# Nanobody mutations against a bacterial NAD(P)-binding domain-containing protein

The target is a bacterial NAD(P)-binding domain-containing protein: MKNILFIGASGFVGSAILKEALERGHSVTALIRDPAKLTIRHPNLNAVSGNASSADEITCTAKGMDVVISAYNPGWKNPNIYQEILATYPAIIAGTKRAGVGRLLVVGGAGSLNVTPGRSLIESGQIPASLLPGVKGQAEVYSRLLIPEKKLDWVFFSPSAELFSGKRTGNFRLGKDDLIVDGQGQSRISVQDYAAAMIDEMEHPAHHRERFTAGY

The starting nanobody, numbered sequentially: EVQLLESGGGLVQPGGSLRLSCAASGFYLFLKRMSWVRQAPGKGPEWVSGIGGLLGNKYYARSVKGRFTISRDNSKNTLYLQMNSLRAEDTAVYYCARSDGDGDDPDFSPDYEYRGQGTLVTVSS

In silico complex, binder last:
């Protein structure tokens, strides 16, 4: 039983992780700009109005928590997505540390995973231009903000290239820095299995200040 | 919400060329295996070419290899088929189709539930 501060709970990925955490009996405080957007109801869920870009608000809300989980994304259609990701994650990291919470799990991006030796998905040229700002922003959270962070036990959990709404099967592979690709050349995982893997890592830490990934 | 719209068909002489386009909406092309399938009058569907995986690996039926080139523009979410050295037996309605990843073999039986209305190619003197 963990007390979780959860950032980004109303999005596609965040809501799947929230459901998994609540179903396992964890206590969740969701820091959310508009609590009315959170449609999930549960006795162990408390929604608090707040600004994820404010280290002070994160500090106050995270005090006494066992872990912070962030699925923060300002929206893939937001024209300022790159800038907002890189403005907000310093506040999440600083606020987590100032609150005395030693554990941070971040919904990562697939962009910095290798698709061939020495070549990332971003470097492959396959990502459409409309997605690049958000993909690059999340990759820079990993390379510029988390890699140098030595005082926080962080995890950057990169999904497969496609997260989709499917089933919770429990059958997936784990990896580190290489994109997981199936026998048909696709990289995918259901958001339900991704959520299960995130909460597994929270409950039984196997990764410390490193990135991992999952896929079929 | 998934829509595929083929264009670029027409009448062409043997030995000529055409370029087909398929505009996709409702999903990102680069995440999916995509195919061109054709159906000649009085025949069943025939798989022509595919592009798939995140690296965009390309596959061709033996009957078109060396003459047809599949490509995609992921930023325009558009699939293409460049058809050169056209022959009368290439006359067909051409469809683009999306695979939801159920097959073991990329050149067999793609899921035709996600295909467009088709574009007619006629190769005739």
């Amino acid at each position: 039983m963990k007390n979780i501060l959860f950032i980004g709970a109303s999005g596609f990925v965040g809501s799947a992780i929230l459901k998994e955490a609540l179903e396992r009996g964890h206590s969740v405080t969701a820091l959310i700009r508009d609590p009315a957007k959170l449609t999930i109801r549960h006795p162990n869920l408390n929604a608090v109005s707040g600004n994820a870009s404010s280290a002070d608000e994160i500090t106050c809300t995270a005090k006494g928590m066992d872990v912070v989980i962030s699925a923060y994304n300002p929206g893939w259609k937001n024209p300022n997505i790159y800038q907002e990701i890189l403005a907000t994650y310093p506040a999440i990291i600083a606020g987590t540390k100032r609150a005395g919470v030693g554990r941070l799990l971040v919904v990562g991006g697939a962009g910095s995973l290798n698709v061939t030796p020495g070549r990332s998905l971003i470097e492959s040229g396959q990502i459409p231009a409309s997605l690049l700002p958000g993909v690059k922003g999340q990759a820079e959270v990993y390379s510029r903000l988390l890699i140098p962070e030595k005082k926080l036990d962080w995890v950057f959990f990169s999904p497969s290239a496609e997260l989709f709404s499917g089933k919770r099967t429990g059958n997936f592979r784990l990896g580190k820095d290489d994109l997981i690709v199936d026998g048909q050349g696709q990289s995918r995982i259901s958001v339900q299995d991704y959520a299960a893997a995130m909460i597994d890592e929270m409950e039984h830490p196997a990764h410390h200040r490193e990135r991992f990934t999952a896929g079929y | 919400e998934v829509q595929l719209l083929e264009s670029g068909g027409g009448l062409v002489q043997p030995g000529g060329s055409l370029r087909l386009s398929c505009a996709a909406s409702g999903f990102y092309l680069f995440l999916k295996r995509m195919s061109w399938v054709r159906q000649a009058p009085g025949k069943g569907p025939e798989w022509v070419s595919g592009i798939g995986g995140l690296l965009g690996n390309k596959y061709y039926a033996r009957s078109v290899k060396g003459r047809f080139t599949i490509s995609r523009d992921n930023s325009k979410n558009t699939l293409y088929l460049q058809m050169n050295s056209l022959r009368a037996e290439d006359t067909a309605v051409y469809y683009c189709a999306r695979s939801d990843g159920d097959g073991d073999d990329p050149d067999f039986s793609p899921d035709y539930e996600y295909r467009g209305q088709g574009t007619l190619v006629t190769v005739s003197s």

Every structure and binding effect described here is computed rather than measured.

## R33→Y and L54→Y

Problem: Should R33→Y in CDR1 and L54→Y in CDR2 go into affinity maturation?

Solution: No; they are predicted to undermine binding severely. In the parent, R33 rests against target Q186, while L54 meets target A161 and shares a backbone hydrogen bond with target G185. The mutant cannot be placed reliably, perhaps because the aromatic rings crowd this patch.

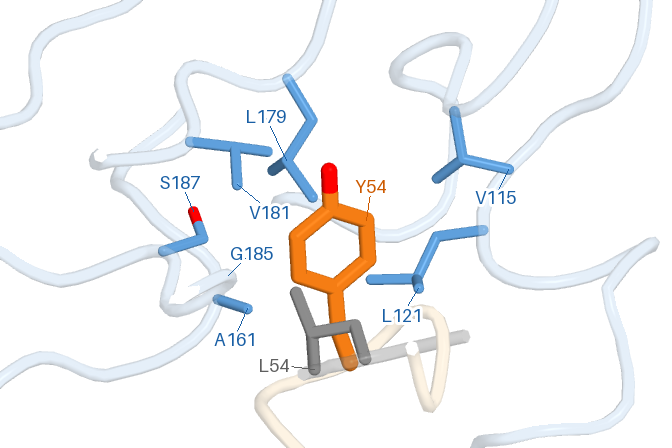
L54→Y near target A161, L179 and G185, with the old side chain gray, the new one orange and target residues blue. Here and below, any dashes link polar atoms that lie close in one sampled model; the text follows the consensus of the predictions, so the two can differ.

## D100→Y and G103→N

Problem: What happens to affinity when D100→Y and G103→N enter CDR3?

Solution: Predicted affinity holds steady, and the parent stays. Position 100 loses its backbone hydrogen bond to target R188, and position 103 trades one to target Q184 for a glancing contact. Neither bond appears essential.

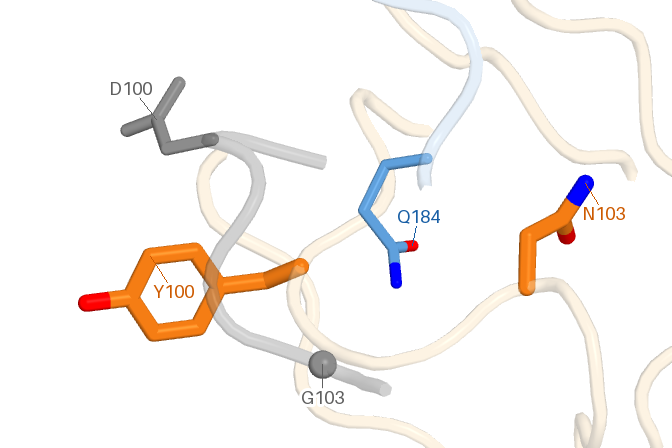
G103→N and D100→Y with target Q184, the parent overlaid on the new pose.

## F30→L, D100→E and G103→A

Problem: Is the F30→L, D100→E, G103→A mutant a stronger binder?

Solution: No, it is modelled as far weaker, with no dependable pose. The parent's F30, in CDR1, lies against target I127, P128 and L131. Since positions 100 and 103 tolerate other substitutions, losing the ring from this nonpolar patch is the likeliest cause, though it is not tested alone.

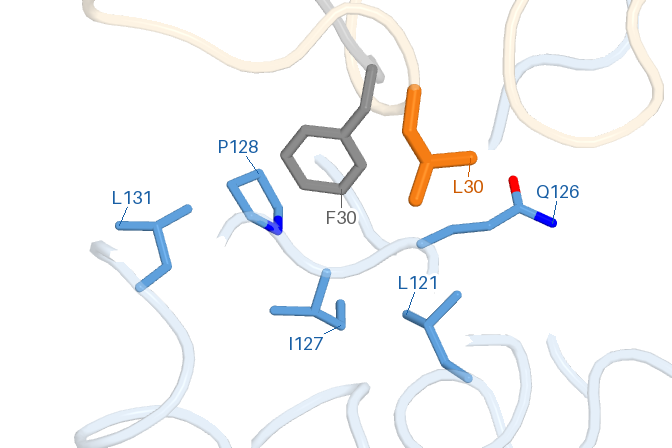
F30→L beside target I127, P128 and L131.

## R33→V and L54→I

Problem: What's the binding verdict on R33→V with L54→I?

Solution: Favorable: predicted binding is stronger, and this mutant becomes the parent. V33 keeps the contact with target Q186 and adds a backbone hydrogen bond to it. I54 shifts from target A161 to L179 and S187, retaining the bond to G185. Compact, branched hydrophobic side chains may fit better here, although neither mutation can take sole credit.

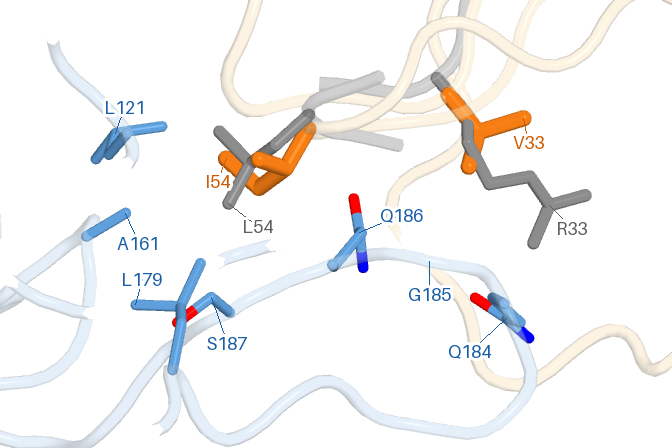
L54→I and R33→V with target L179, G185, Q186 and S187.

## D102→K and D104→N

Problem: After D102→K and D104→N in CDR3, how well does the nanobody bind?

Solution: It is expected to bind about as well as before, so the parent stays. K102 gains a faint contact with target G183, while N104 loses one with target Q184. These peripheral charges seem to matter little.

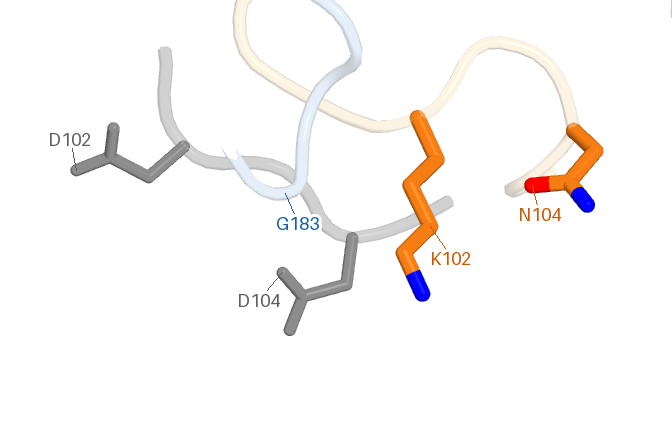
D102→K and D104→N with target G183, the parent overlaid on the new pose.

## L31→Q, K32→Q and G101→Q

Problem: Do L31→Q, K32→Q and G101→Q belong in affinity maturation?

Solution: No; they sharply undermine predicted binding, leaving no convincing pose. In the parent's CDR1, L31 presses against target A161 and E162, and K32 forms a salt bridge with that glutamate. Glutamine supplies neither leucine's greasy surface nor lysine's charge. G101 has no stable contact to lose, so suspicion falls on CDR1.

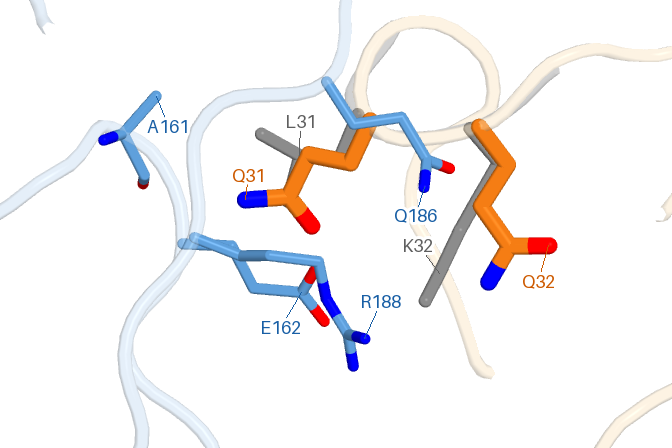
L31→Q and K32→Q, overlaid on the parent's pose, near target A161, E162 and R188.

## K32→S, V33→A and I54→T

Problem: How does affinity respond to K32→S, V33→A and I54→T?

Solution: Computed affinity falls steeply, and the mutant's placement is uncertain. Serine cannot keep the salt bridge to target E162, alanine offers target Q186 less surface, and threonine brings a hydroxyl toward target L179. Any of these could contribute.

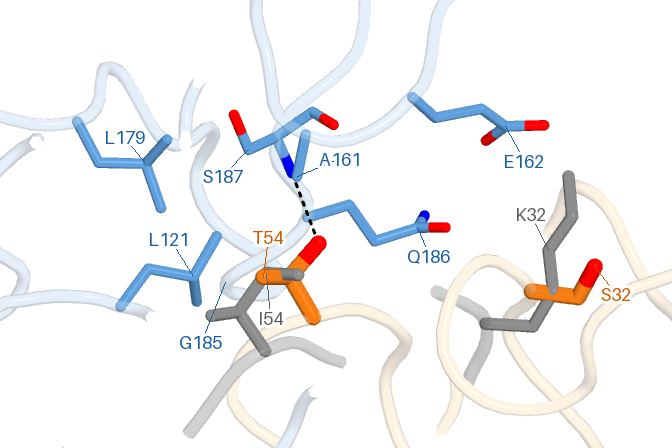
I54→T and K32→S with target E162, L179 and S187.

## G53→A, G101→Y and D104→K

Problem: Is the mutant carrying G53→A, G101→Y and D104→K a stronger binder?

Solution: Yes, it is predicted to be stronger, and it becomes the parent. In CDR2, G53 only brushes target Q184 and G185, whereas A53 settles against Q186. In CDR3, Y101 gains a backbone hydrogen bond to target R188, and K104 gives up a slight contact with target Q184. The gains plausibly outweigh the accompanying loss of I54's backbone bond to target G185.

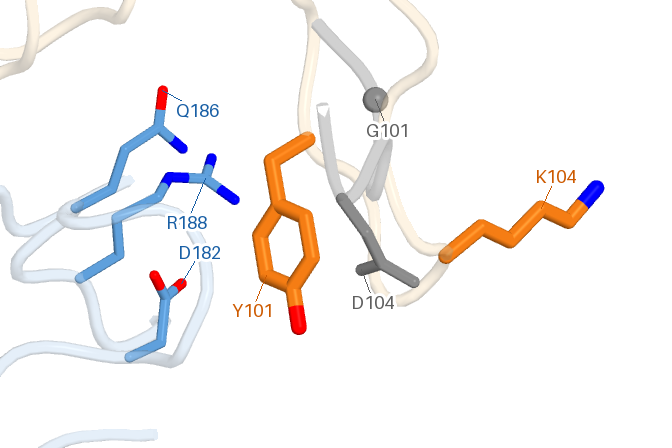
G101→Y and D104→K with target D182, Q186 and R188.

## P106→I, P110→N and D111→G

Problem: What's the verdict on P106→I, P110→N and D111→G in CDR3?

Solution: Indifferent: predicted binding shows no real change, and the parent stays. Unlike proline, I106 lies against target Q184 and makes a backbone hydrogen bond to it, yet this brings no evident benefit. Positions 110 and 111 make no lasting contact before or after.

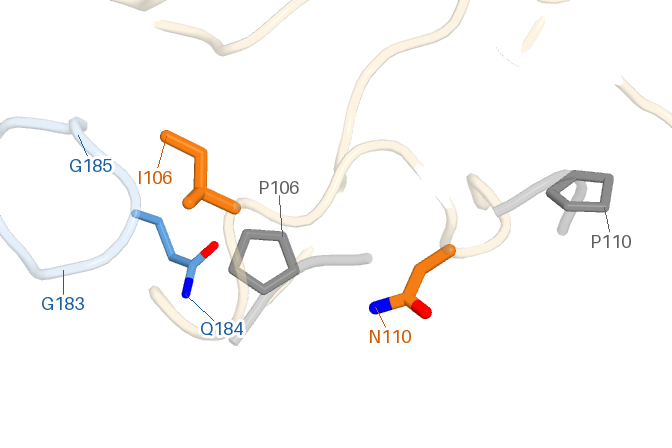
P106→I and P110→N with target G183, Q184 and G185, the parent overlaid on the new pose.

## S99→N and P106→I

Problem: After S99→N and P106→I, how well does the nanobody bind?

Solution: About as well as before, by prediction, so neither is kept. N99, in CDR3, grazes target Q186 just as serine does. I106 finds no stable partner here, suggesting that its hold on target Q184 is tenuous.

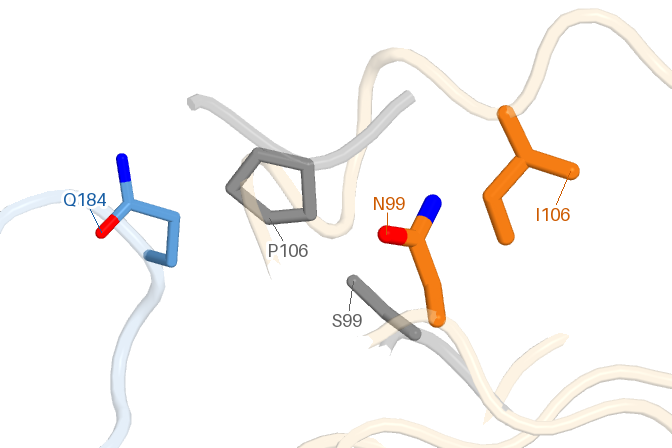
S99→N and P106→I with target Q184.

## P106→I and P110→N

Problem: Should P106→I and P110→N go into affinity maturation?

Solution: Optional; modelled binding seems unaffected, and the parent stays. Neither position engages the target steadily, with or without proline. Binder V33 stops packing against target Q186, at no apparent cost.

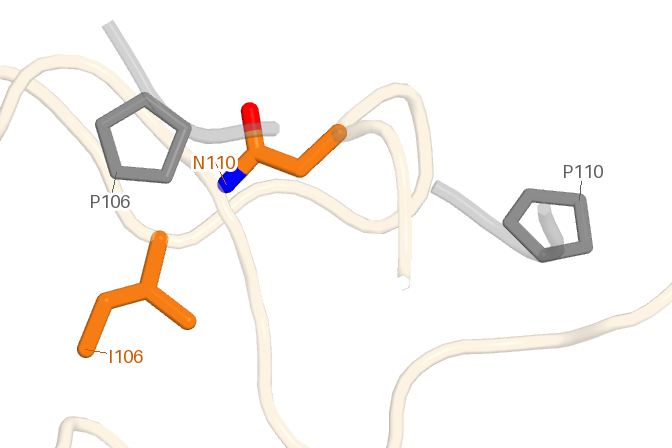
P106→I and P110→N, the parent overlaid on the new pose, with no target residue close enough to draw.

## A53→L and D102→E

Problem: What happens to affinity when A53→L and D102→E are introduced?

Solution: Predicted affinity drops sharply, and no reliable complex emerges. A53 already sits against target Q186, so leucine may be too large. D102 only skims target R188 and glutamate preserves its charge, making that mutation the less likely cause.

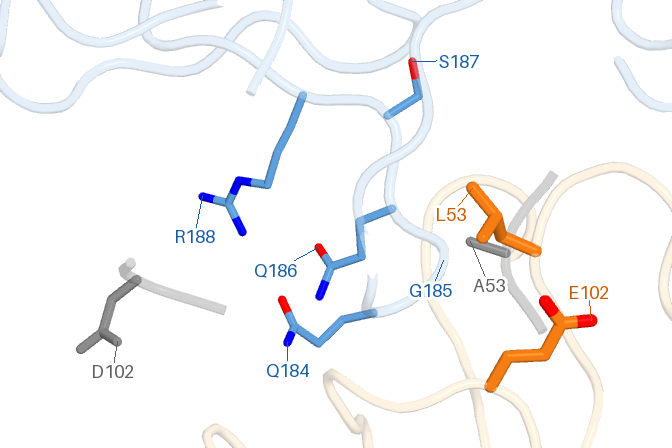
A53→L and D102→E with target G185, Q186 and R188.

## F30→M, I54→A and L55→D

Problem: Do F30→M, I54→A and L55→D make a stronger binder?

Solution: No, the prediction is a much weaker one, without a trustworthy pose. In the parent, F30 covers target Q126 and P128, I54 meets target L179 and S187, and L55 meets target V115. Removing a ring, shortening a side chain and placing charge beside valine could each erode this packing.

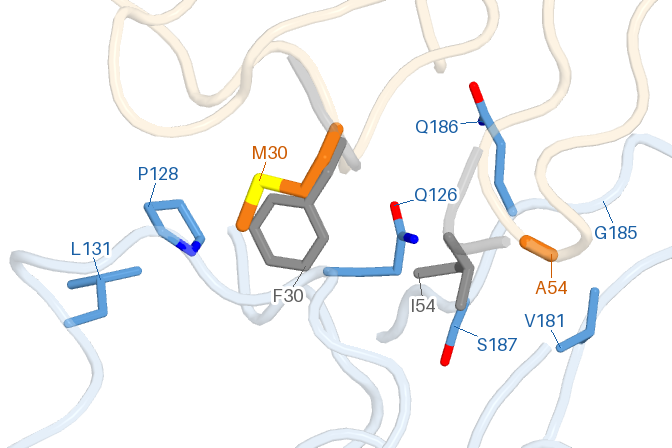
I54→A and F30→M, overlaid on the parent's pose, near target Q126, P128 and S187.

## L55→G, N57→K and P106→I

Problem: What's the binding verdict on L55→G, N57→K and P106→I?

Solution: Indifferent: computed binding is about the same, and the parent stays. G55 exchanges packing against target V115 for a backbone hydrogen bond to target Q126. I106 meets target Q184, while position 57 remains unengaged.

Elsewhere, binder Y28 gains contact with target P128, and A53 meets target G185 and forms a backbone bond with target Q184. Binder V33 loses its hydrogen bond to target Q186, and framework R72 and N74 lose bonds to target Q126. Gains and losses may cancel.

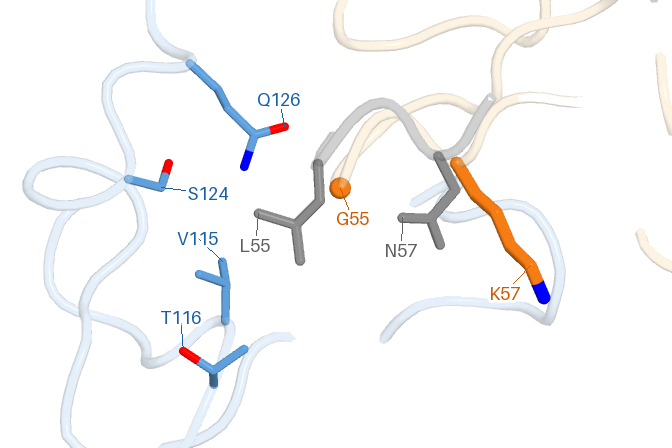
L55→G and N57→K near target V115 and Q126.

## What this target wants

The best design carries R33→V, G53→A, L54→I, G101→Y and D104→K, and is predicted to bind far better than the start, with a confidently modelled interface: EVQLLESGGGLVQPGGSLRLSCAASGFYLFLKVMSWVRQAPGKGPEWVSGIGAILGNKYYARSVKGRFTISRDNSKNTLYLQMNSLRAEDTAVYYCARSDYDGKDPDFSPDYEYRGQGTLVTVSS

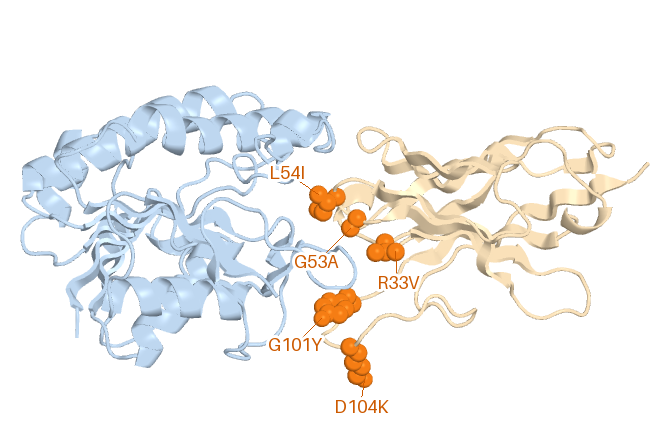
The final complex, with the target pale blue, the binder pale orange and mutated side chains as orange spheres.

The predictions favor an interface carried by CDR1 and CDR2. In CDR1, that means aromatic F30 against target P128, hydrophobic L31 against target A161, and positive K32 opposite target E162. They also favor compact V33 and A53 against target Q186, and aliphatic I54 against target L179 and S187. Hydrogen bonds add support, from binder R72 and N74 to target Q126, S75 to target A129, and Y101's backbone to target R188.

Much of CDR3 tolerates change without gain, and L55 can give way to glycine in at least one setting. Because mutations come in groups, the warnings are inferences: the predictions favor keeping the ring at binder position 30 and the charge at 32, and avoiding polar residues at 31 or 54, tyrosine or alanine at 33 or 54, bulk at 53 and aspartate at 55.